Designing a minibinder against a bacterial YopX protein domain-containing protein

The target was a bacterial YopX protein domain-containing protein, or possibly one domain of it: MMKHLFIFNPNIWMGEGNVTLNMVEENLVFFTKWMVKKNDSAGNIQATQEIQIDGISENMKNELSFYDFTMKSFNVEMENLSIGKVIGYGIYDDKLIAWEFRDNGLNFEGYETYYLQKDGSYLMHAEYVTTDQFRTQIDGKIWITPKKKS

The starting design was a 72-residue minibinder: MEEPKTIKEAIKLFFQLMKSEELSEEEKKEVRKIFRKIWHPGILAPSGGNEKELEEAYRLLYIFYKIAEKRR

Backbone model:
């Protein structure tokens, strides 16, 4: 019986990865921290994601809400001070959590996938495409913060 | 300080501008609008189109830097 912990249980997740671009010769290393909070009384899941680009001391911060769950899908809302709110649609099964953001007037579309691994971590992959000229590929891994051993 | 030439340099400048006491809140809203042409921090992705659009966005951010410097 394999169950997702990411987003479905209150936990802290750390992660790292790379952003690669097809139109410019620049690769970025990032680190991320997810703080997933207890479900509210309506069953909604709130989370904060911090993102730090390697070499930059300041963090970017996203507030996320996952809601309207079915047995296989959900909605996601993400808010960031720089871009405001965007709304997306997600799916999940035994091994996968994924969501996408559709055109929100920002002239891009994209998706993120989190594939559950045997050790409980996730391999993260995302792709975002603006018009025909620009594609961003993101590959990384997230893992739960280890609990202190007795 | 020189005009940014990379996305990483633009991100550094963006944070500096957001922390500025010399820029008004309205000016900071404009800085965020410009930065969204470079980077979508909520989705870990650049948002710019081609290299020329990025260079123009870098120049616009730098203008706000110079304004803030002059007011200091």
């Amino acid at each position: 019986m394999m169950k997702h912990l990411f987003i479905f249980n209150p936990n802290i997740w750390m992660g790292e990865g790379n952003v690669t671009l097809n139109m410019v010769e620049e690769n970025l290393v990032f680190f991320t921290k997810w703080m997933v909070k207890k479900n509210d009384s309506a069953g909604n899941i709130q989370a904060t994601q911090e993102i730090q680009i390697d070499g930059i001391s300041e963090n970017m911060k996203n507030e996320l809400s996952f809601y309207d769950f079915t047995m296989k899908s959900f909605n996601v809302e993400m808010e960031n001070l720089s871009i405001g709110k965007v709304i997306g649609y997600g799916i999940y099964d035994d091994k996968l959590i994924a969501w996408e953001f559709r055109d929100n007037g920002l002239n891009f579309e994209g998706y993120e996938t989190y594939y559950l691994q045997k050790d409980g971590s996730y391999l993260m992959h995302a792709e975002y495409v603006t018009t025909d000229q620009f594609r961003t590929q993101i590959d990384g891994k997230i893992w739960i913060t280890p609990k202190k051993k007795s | 300080m020189e005009e940014p030439k990379t996305i990483k340099e633009a991100i550094k400048l963006f944070f500096q501008l957001m922390k500025s006491e010399e820029l008004s809140e309205e000016e900071k809203k404009e800085v965020r609008k410009i930065f969204r042409k470079i980077w979508h921090p909520g989705i870990l992705a650049p948002s710019g189109g081609n290299e020329k659009e990025l260079e123009e966005a870098y120049r616009l951010l730098y203008i706000f830097y110079k304004i803030a410097e002059k007011r200091r």

All structures and binding outcomes here were predicted by computation, and none was measured.

1. The first variant combined R to Q at position 32, in the binder's second helix, with G to K at loop position 49. Neither original residue had assignable contacts, because the starting design could not be placed reliably on the target. Our model estimated that the pair boosted binding, and this variant became the incumbent. K49 lay against target D132 and made a backbone hydrogen bond to it, while Q32 found no lasting partner. K49 seemed the likelier contributor, but neither mutation was tested alone.

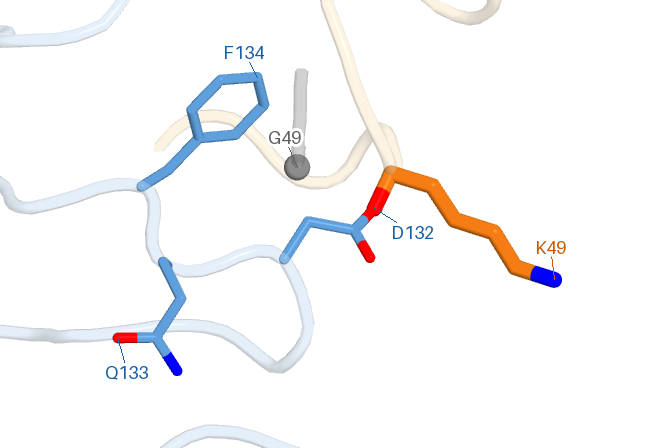
G to K at position 49, with the old residue in gray, the new one in orange, and target D132, Q133 and F134 in blue. Here and below, any dashes link polar atoms that lie close in one sampled model; a bond that most other predictions lack is treated as absent in the text.

2. The first helix received F to E at position 15 and K to I at position 19. F15 had rested on target I56, E58 and M60, and K19 had formed a salt bridge with E58. The prediction marked this as probably a far worse binder, and the pair was discarded. No reliable pose remained. Replacing an aromatic ring with a negative charge beside E58, while removing a positive partner, plausibly spoiled both packing and electrostatics.

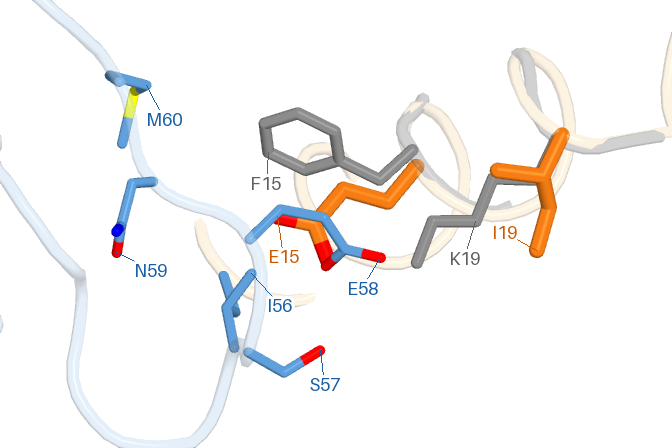
F to E at position 15 and K to I at position 19, overlaid on the incumbent's pose near target I56, E58 and M60.

3. P to S at position 41 altered a loop residue that had touched target M60 and S82. Set against the incumbent, the variant's predicted affinity came out far behind, so proline stayed. The binder could no longer be placed with confidence. Proline restricts the backbone, and its ring may have shaped the loop as well as supplying nonpolar contact.

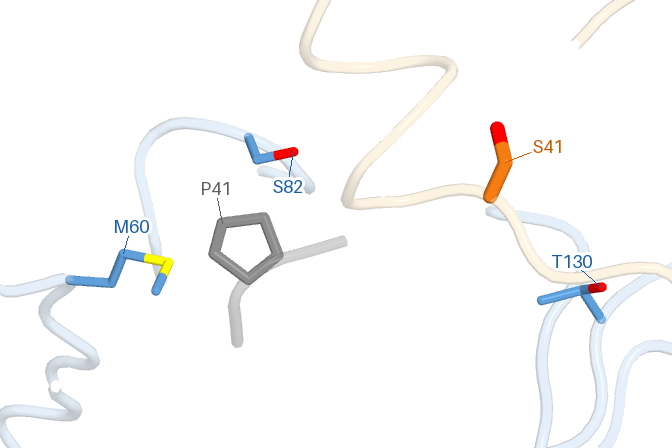
P to S at position 41, overlaid on the incumbent's pose near target M60, S82 and T130.

4. Next came L to P at position 44. This loop leucine had nestled among target V19, F30, I51 and I138, with a backbone hydrogen bond to T136. The variant was predicted to be a much weaker binder than the incumbent and was dropped. Its pose was uncertain. Proline probably could not fill that hydrophobic pocket and may also have distorted the backbone.

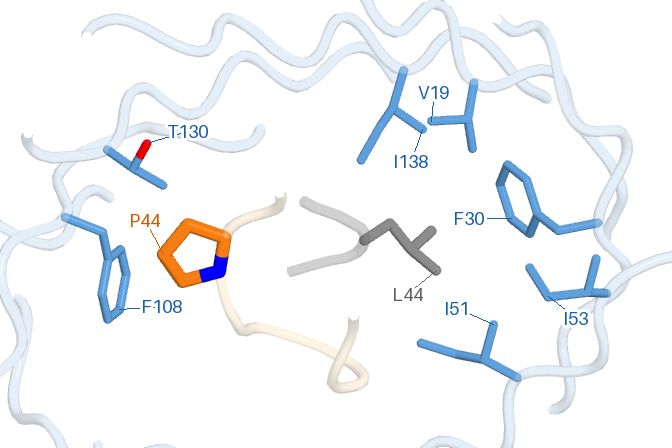
L to P at position 44, overlaid on the incumbent's pose near target V19, F30, I51 and I138.

5. A to G at position 45 trimmed a loop residue that had only grazed target Y128 and T136. Our model estimated that this greatly diminished binding, and alanine was retained. No dependable pose emerged. Such light contacts hardly explained the loss, though glycine's flexibility may have loosened the loop.

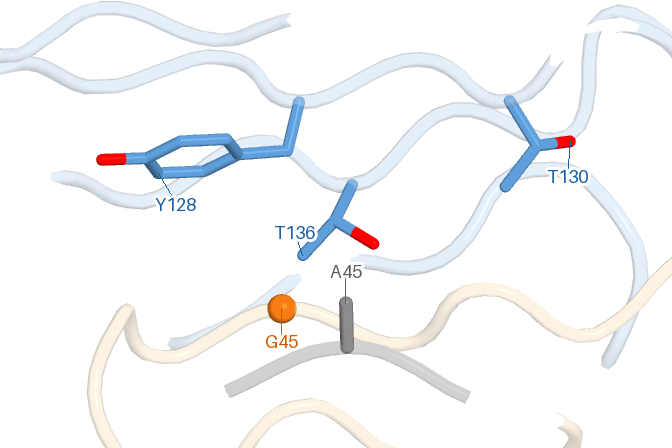
A to G at position 45, with target Y128, T130 and T136.

6. P to S at position 41 was paired with S to L at position 47, in the same loop. P41 had contacted target M60 and S82, whereas S47 had no consistent partner. The computed verdict was a probably much poorer binder, and the incumbent stood. The variant had no trustworthy pose. Since serine at position 41 had done comparable damage alone, this revealed little about L47.

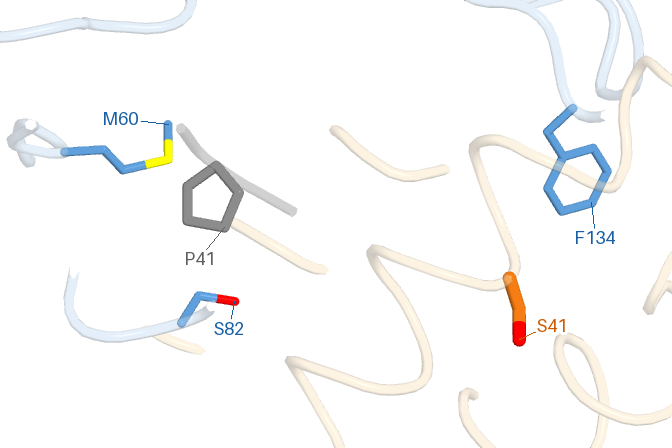
P to S at position 41, overlaid on the incumbent's pose near target M60, S82 and F134.

7. I to G at position 43 removed a loop side chain that had leaned on target F108 and Y128. Modelled affinity fell far behind the incumbent's, and the mutation was rejected. The binder lacked a well-defined placement, probably because glycine both uncovered the aromatic patch and made the loop more flexible.

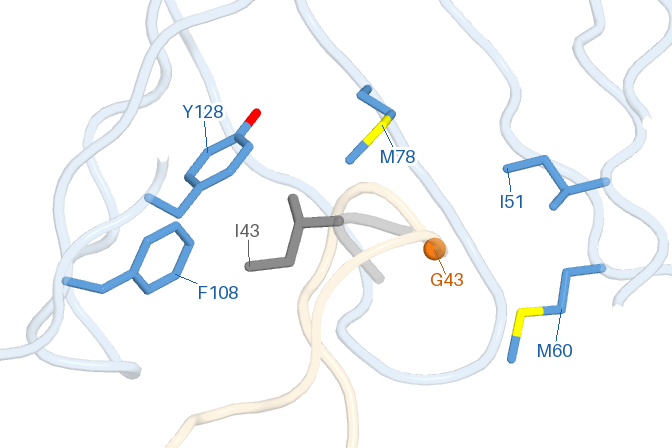
I to G at position 43, with target residues including M78, F108 and Y128.

8. G to A at loop position 48 came with E to L at position 51, in the third helix. G48 had brushed target D132 and F134, and E51 had brushed target M23, V24 and F134. The variant was predicted to be a stronger binder and became the incumbent. L51 packed against M23 and F134, A48 lightly touched target T130, T131 and F134, and binder K19 lost its packing on target E58. Leucine likely suited the nonpolar patch better than glutamate, and alanine may have steadied the loop, but their contributions were not separated.

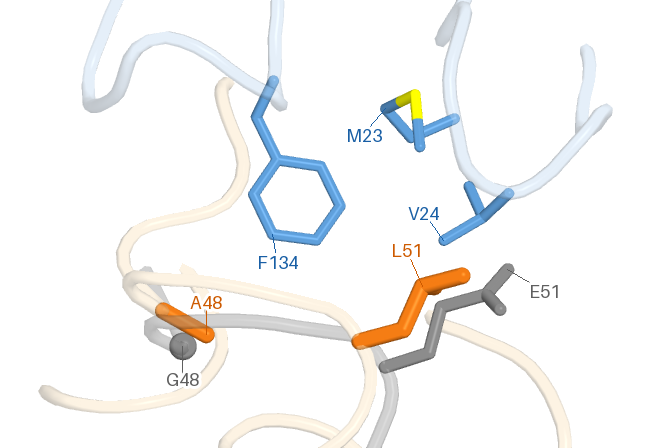
E to L at position 51 and G to A at position 48, with target M23, V24 and F134.

9. E to F at position 22 changed a loop residue with no persistent target contact. Our model estimated that it boosted binding, and it was carried forward. F22 also stayed off the target. Elsewhere, binder I7, K19 and F35 gained packing on target L28, E58 and M60, respectively. Binder I7 and W39 left target L21, and binder G42 lost a backbone hydrogen bond to target N62. Any effect was presumably indirect, as no contact at position 22 explained it.

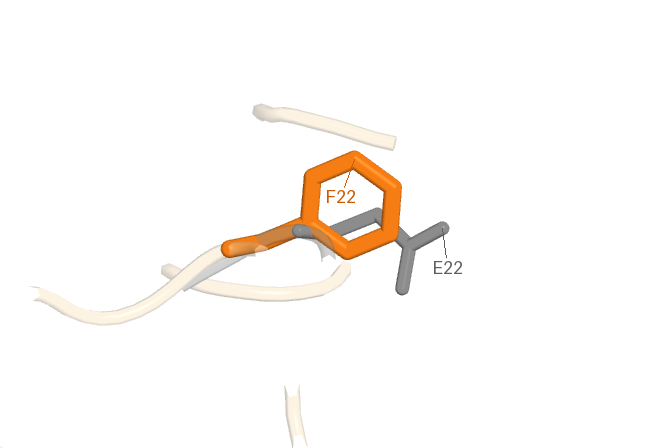
E to F at position 22, with no target residue near enough to draw.

10. I to T at position 7, in the first helix, accompanied I to G at position 43. I7 had touched target E26 and L28, with a backbone hydrogen bond to E26, and I43 had covered target F108 and Y128. The prediction labelled this probably a far worse binder, and neither mutation was kept. T7 touched target L21 and L28, retained the backbone bond and added a hydrogen bond to E26. G43 had no stable contact, and binder P41 left target M60. Given variant 7, the glycine could have accounted for the loss by itself.

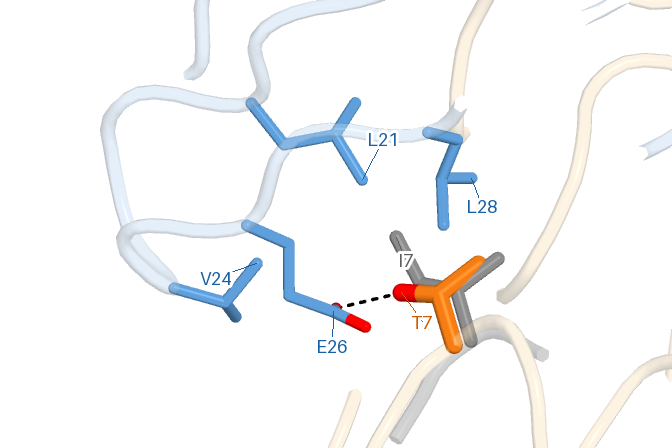
I to T at position 7, with target L21, V24, E26 and L28.

11. F to G at position 35 removed a second-helix ring that had rested on target M60. Predicted affinity came out behind the incumbent's, so phenylalanine stayed. G35 made no lasting contact. Lost packing on the methionine and glycine's poor helix propensity were both plausible causes.

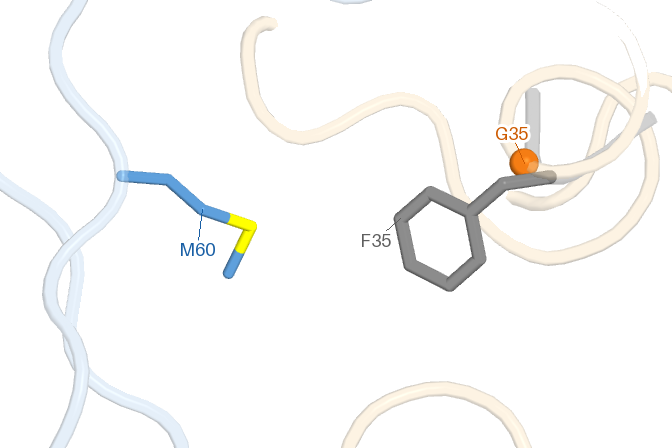
F to G at position 35, with target M60.

12. I to N at position 11, in the first helix, was combined with P to T at loop position 46. I11 had contacted target I56 and M60, and P46 had contacted target L21 and F134. The variant was modelled as a much weaker binder and was set aside. N11 kept only I56, and T46 only F134. Among other shifts, binder W39 gained target L21, while binder K8 lost its hydrogen bond to the backbone of target D54. Both mutations put polar groups on hydrophobic surface, so either could have been responsible.

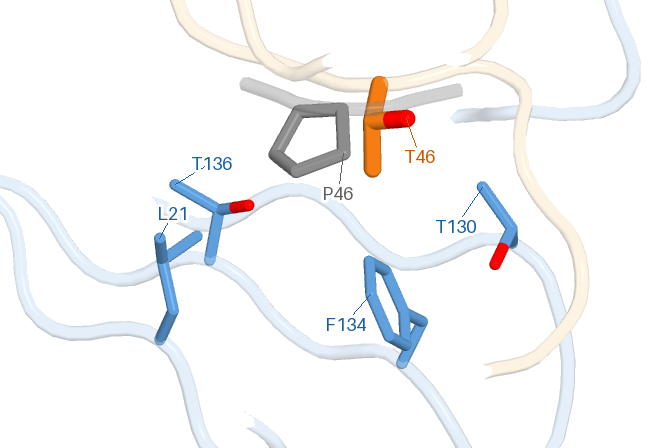
P to T at position 46, with target L21, T130, F134 and T136.

13. The loop received H to P at position 40 and L to A at position 44. H40 had touched target I83 and F108, and L44 had sat against target F30, I51 and I138. Our model estimated that the pair diminished binding, and the incumbent remained. The pose shifted: P40 skimmed target L28, A44 moved to I83, binder R36 lost I83, and binder W39 lost target V19 and L28. A smaller anchor and an altered backbone may together have reseated the binder.

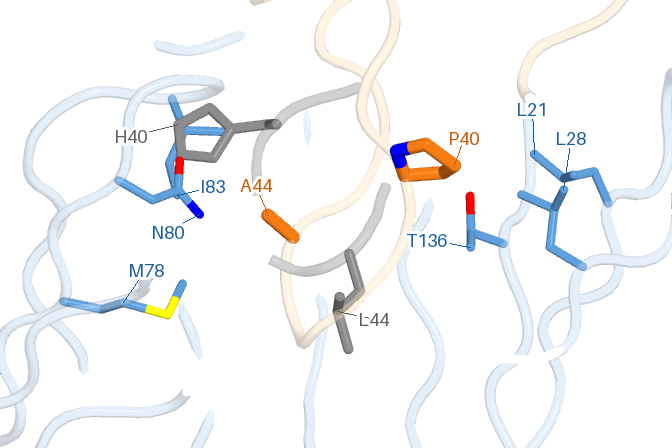
L to A at position 44 and H to P at position 40, with the incumbent overlaid on the variant's pose near target L21, L28, N80 and I83.

14. S to L at position 47 was tried alone. In the incumbent, this loop serine had come to touch target F108. The computed verdict was a probably better binder, which became the incumbent. L47 still met F108, while binder H40 no longer did. A larger nonpolar side chain likely suited the aromatic ring better, a benefit that serine at position 41 may have masked in variant 6.

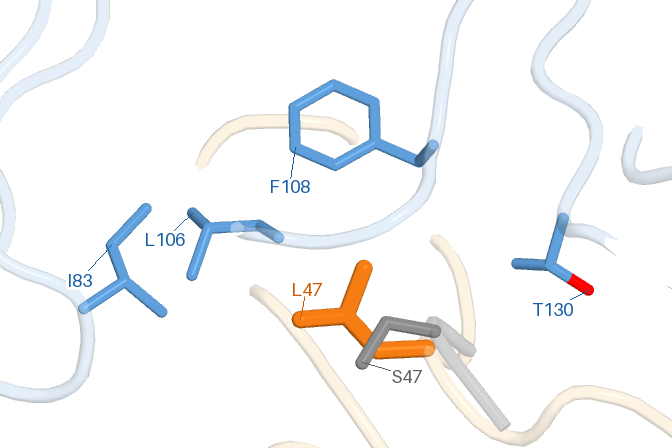
S to L at position 47, with target I83, L106, F108 and T130.

15. T to K at position 6 and P to N at position 46 changed two loop residues. T6 had lain against target E26, and P46 against target L21 and F134. Expected affinity came out far behind the incumbent's, and both were discarded. K6 still touched E26, while N46 kept F134, lost L21 and made a backbone hydrogen bond to target T136. Its loop neighbours gained contacts, but binder I7 lost packing on target E26 and L28, and binder F35 left target M60. As in variant 12, losing the rigid proline was a possible cause, though it was not isolated.

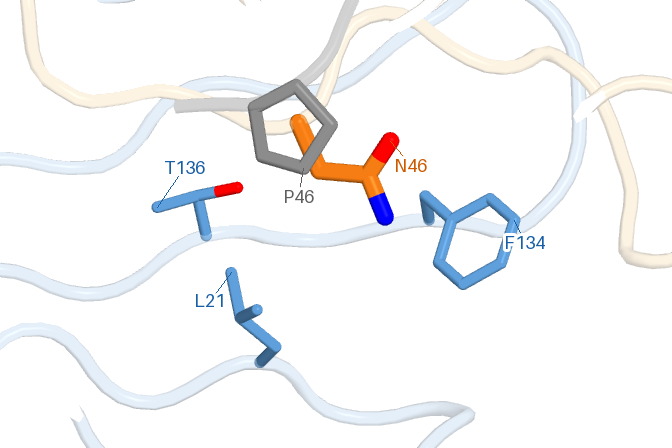
P to N at position 46, with target L21, F134 and T136.

16. I to F at position 11 enlarged a first-helix residue that had touched target I56. The variant was predicted to be a far weaker binder than the incumbent, so isoleucine stayed. F11 reached target I53, I56 and M60, but binder K8 and K19 lost packing on target I56 and E58, respectively. The bulky ring may have gained its contacts at the expense of the whole helix's fit.

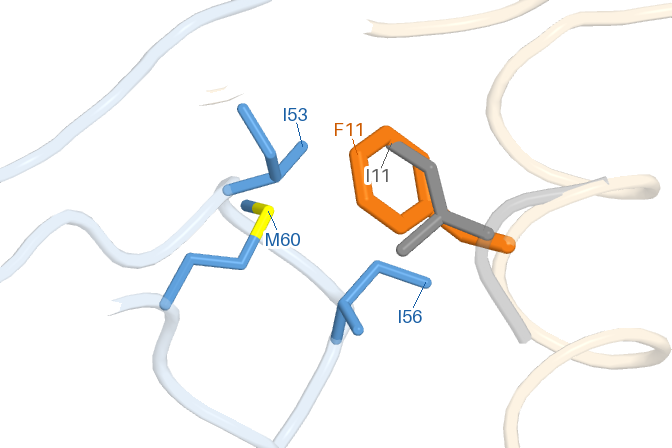
I to F at position 11, with target I53, I56 and M60.

17. L to F at position 44 replaced the loop leucine lodged among target F30, I51 and I138. Our model estimated that this diminished binding, and it was not adopted. F44 kept those partners and added target Q49, while binder F35 lost target M60. The pocket apparently admitted the ring, but perhaps only by disturbing packing elsewhere.

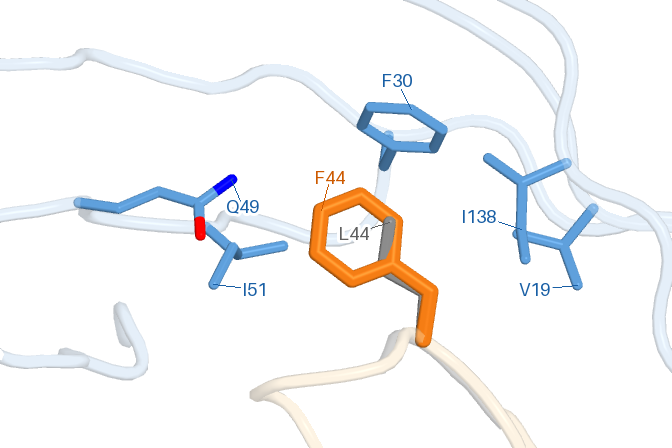
L to F at position 44, with target V19, F30, Q49, I51 and I138.

18. L to A at position 44 shortened the same side chain beside target F30, I51 and I138. The prediction marked this as probably a much worse binder, and leucine was retained. A44 made only glancing contact with target V19, T136 and I138, likely leaving the pocket underfilled. The penalty was milder in variant 13, perhaps because the shifted pose gave alanine another partner.

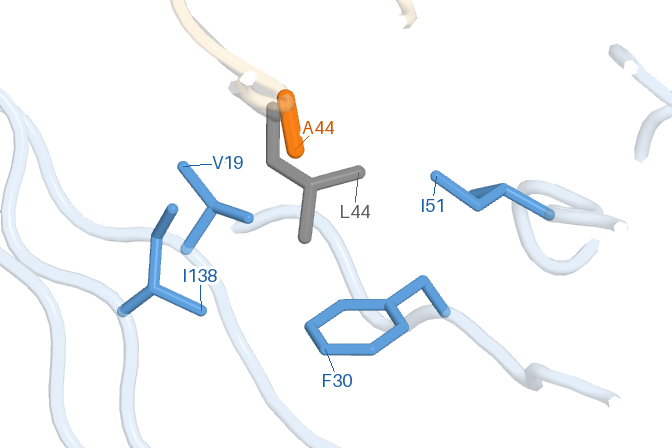
L to A at position 44, with target V19, F30, I51 and I138.

19. I to N at position 7 changed the first-helix residue that had packed against target E26 and L28, with a backbone hydrogen bond to E26. Predicted affinity came out far behind, and the incumbent was kept. N7 preserved the bond but packed on target L21 instead. Binder T6, K8 and F35 lost packing on target E26, I56 and M60, respectively. Isoleucine's nonpolar bulk probably helped seat this end of the helix.

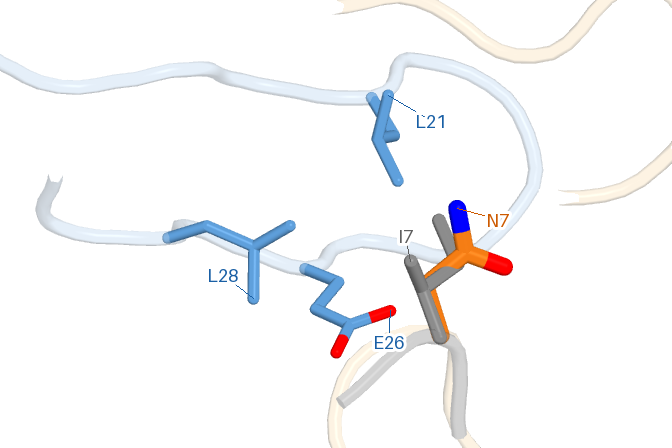
I to N at position 7, with target L21, E26 and L28.

The best design overall was variant 14, predicted to bind far better than the start and with a confidently modelled interface. It carried E to F at position 22, R to Q at position 32, S to L at position 47, G to A at position 48, G to K at position 49 and E to L at position 51.

Its sequence was: MEEPKTIKEAIKLFFQLMKSEFLSEEEKKEVQKIFRKIWHPGILAPLAKNLKELEEAYRLLYIFYKIAEKRR

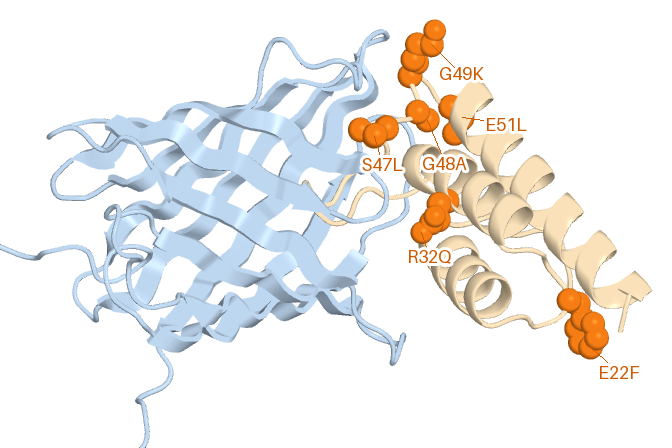
The final complex, with the target in pale blue, the binder in pale orange, and side chains that differ from the start as orange spheres.

The predictions favored a firmly shaped, largely nonpolar binder loop spread over the target's hydrophobic strands. Position 44 preferred leucine against target F30, I51 and I138, with phenylalanine worse, and proline or alanine alone far worse. Binder I43 and L47 suited target F108, while W39, never mutated, covered target V19, L28, I53 and M60. Binder P41 and A45 were worth preserving, as probably was P46, which was changed only in paired mutations. Polar contacts accompanied this packing: backbone hydrogen bonds joined binder P41 and G42 to target N62, and binder A48 and K49 to target T130, while binder N50 hydrogen-bonded to target D132.

On the helices, the predictions favored isoleucine at positions 7 and 11, facing target L28 and I56, and phenylalanine at position 35, facing target M60. They also favored keeping binder F15 and K19, tested only together, for aromatic packing and a salt bridge to target E58. Binder F22, Q32 and L51 arrived in improved variants but had no steady contact in the final complex, so their roles remained uncertain. The predictions disfavored glycine at contact positions, polar replacements for nonpolar anchors and oversized rings at positions 11 and 44, even when the mutation added a contact or a hydrogen bond.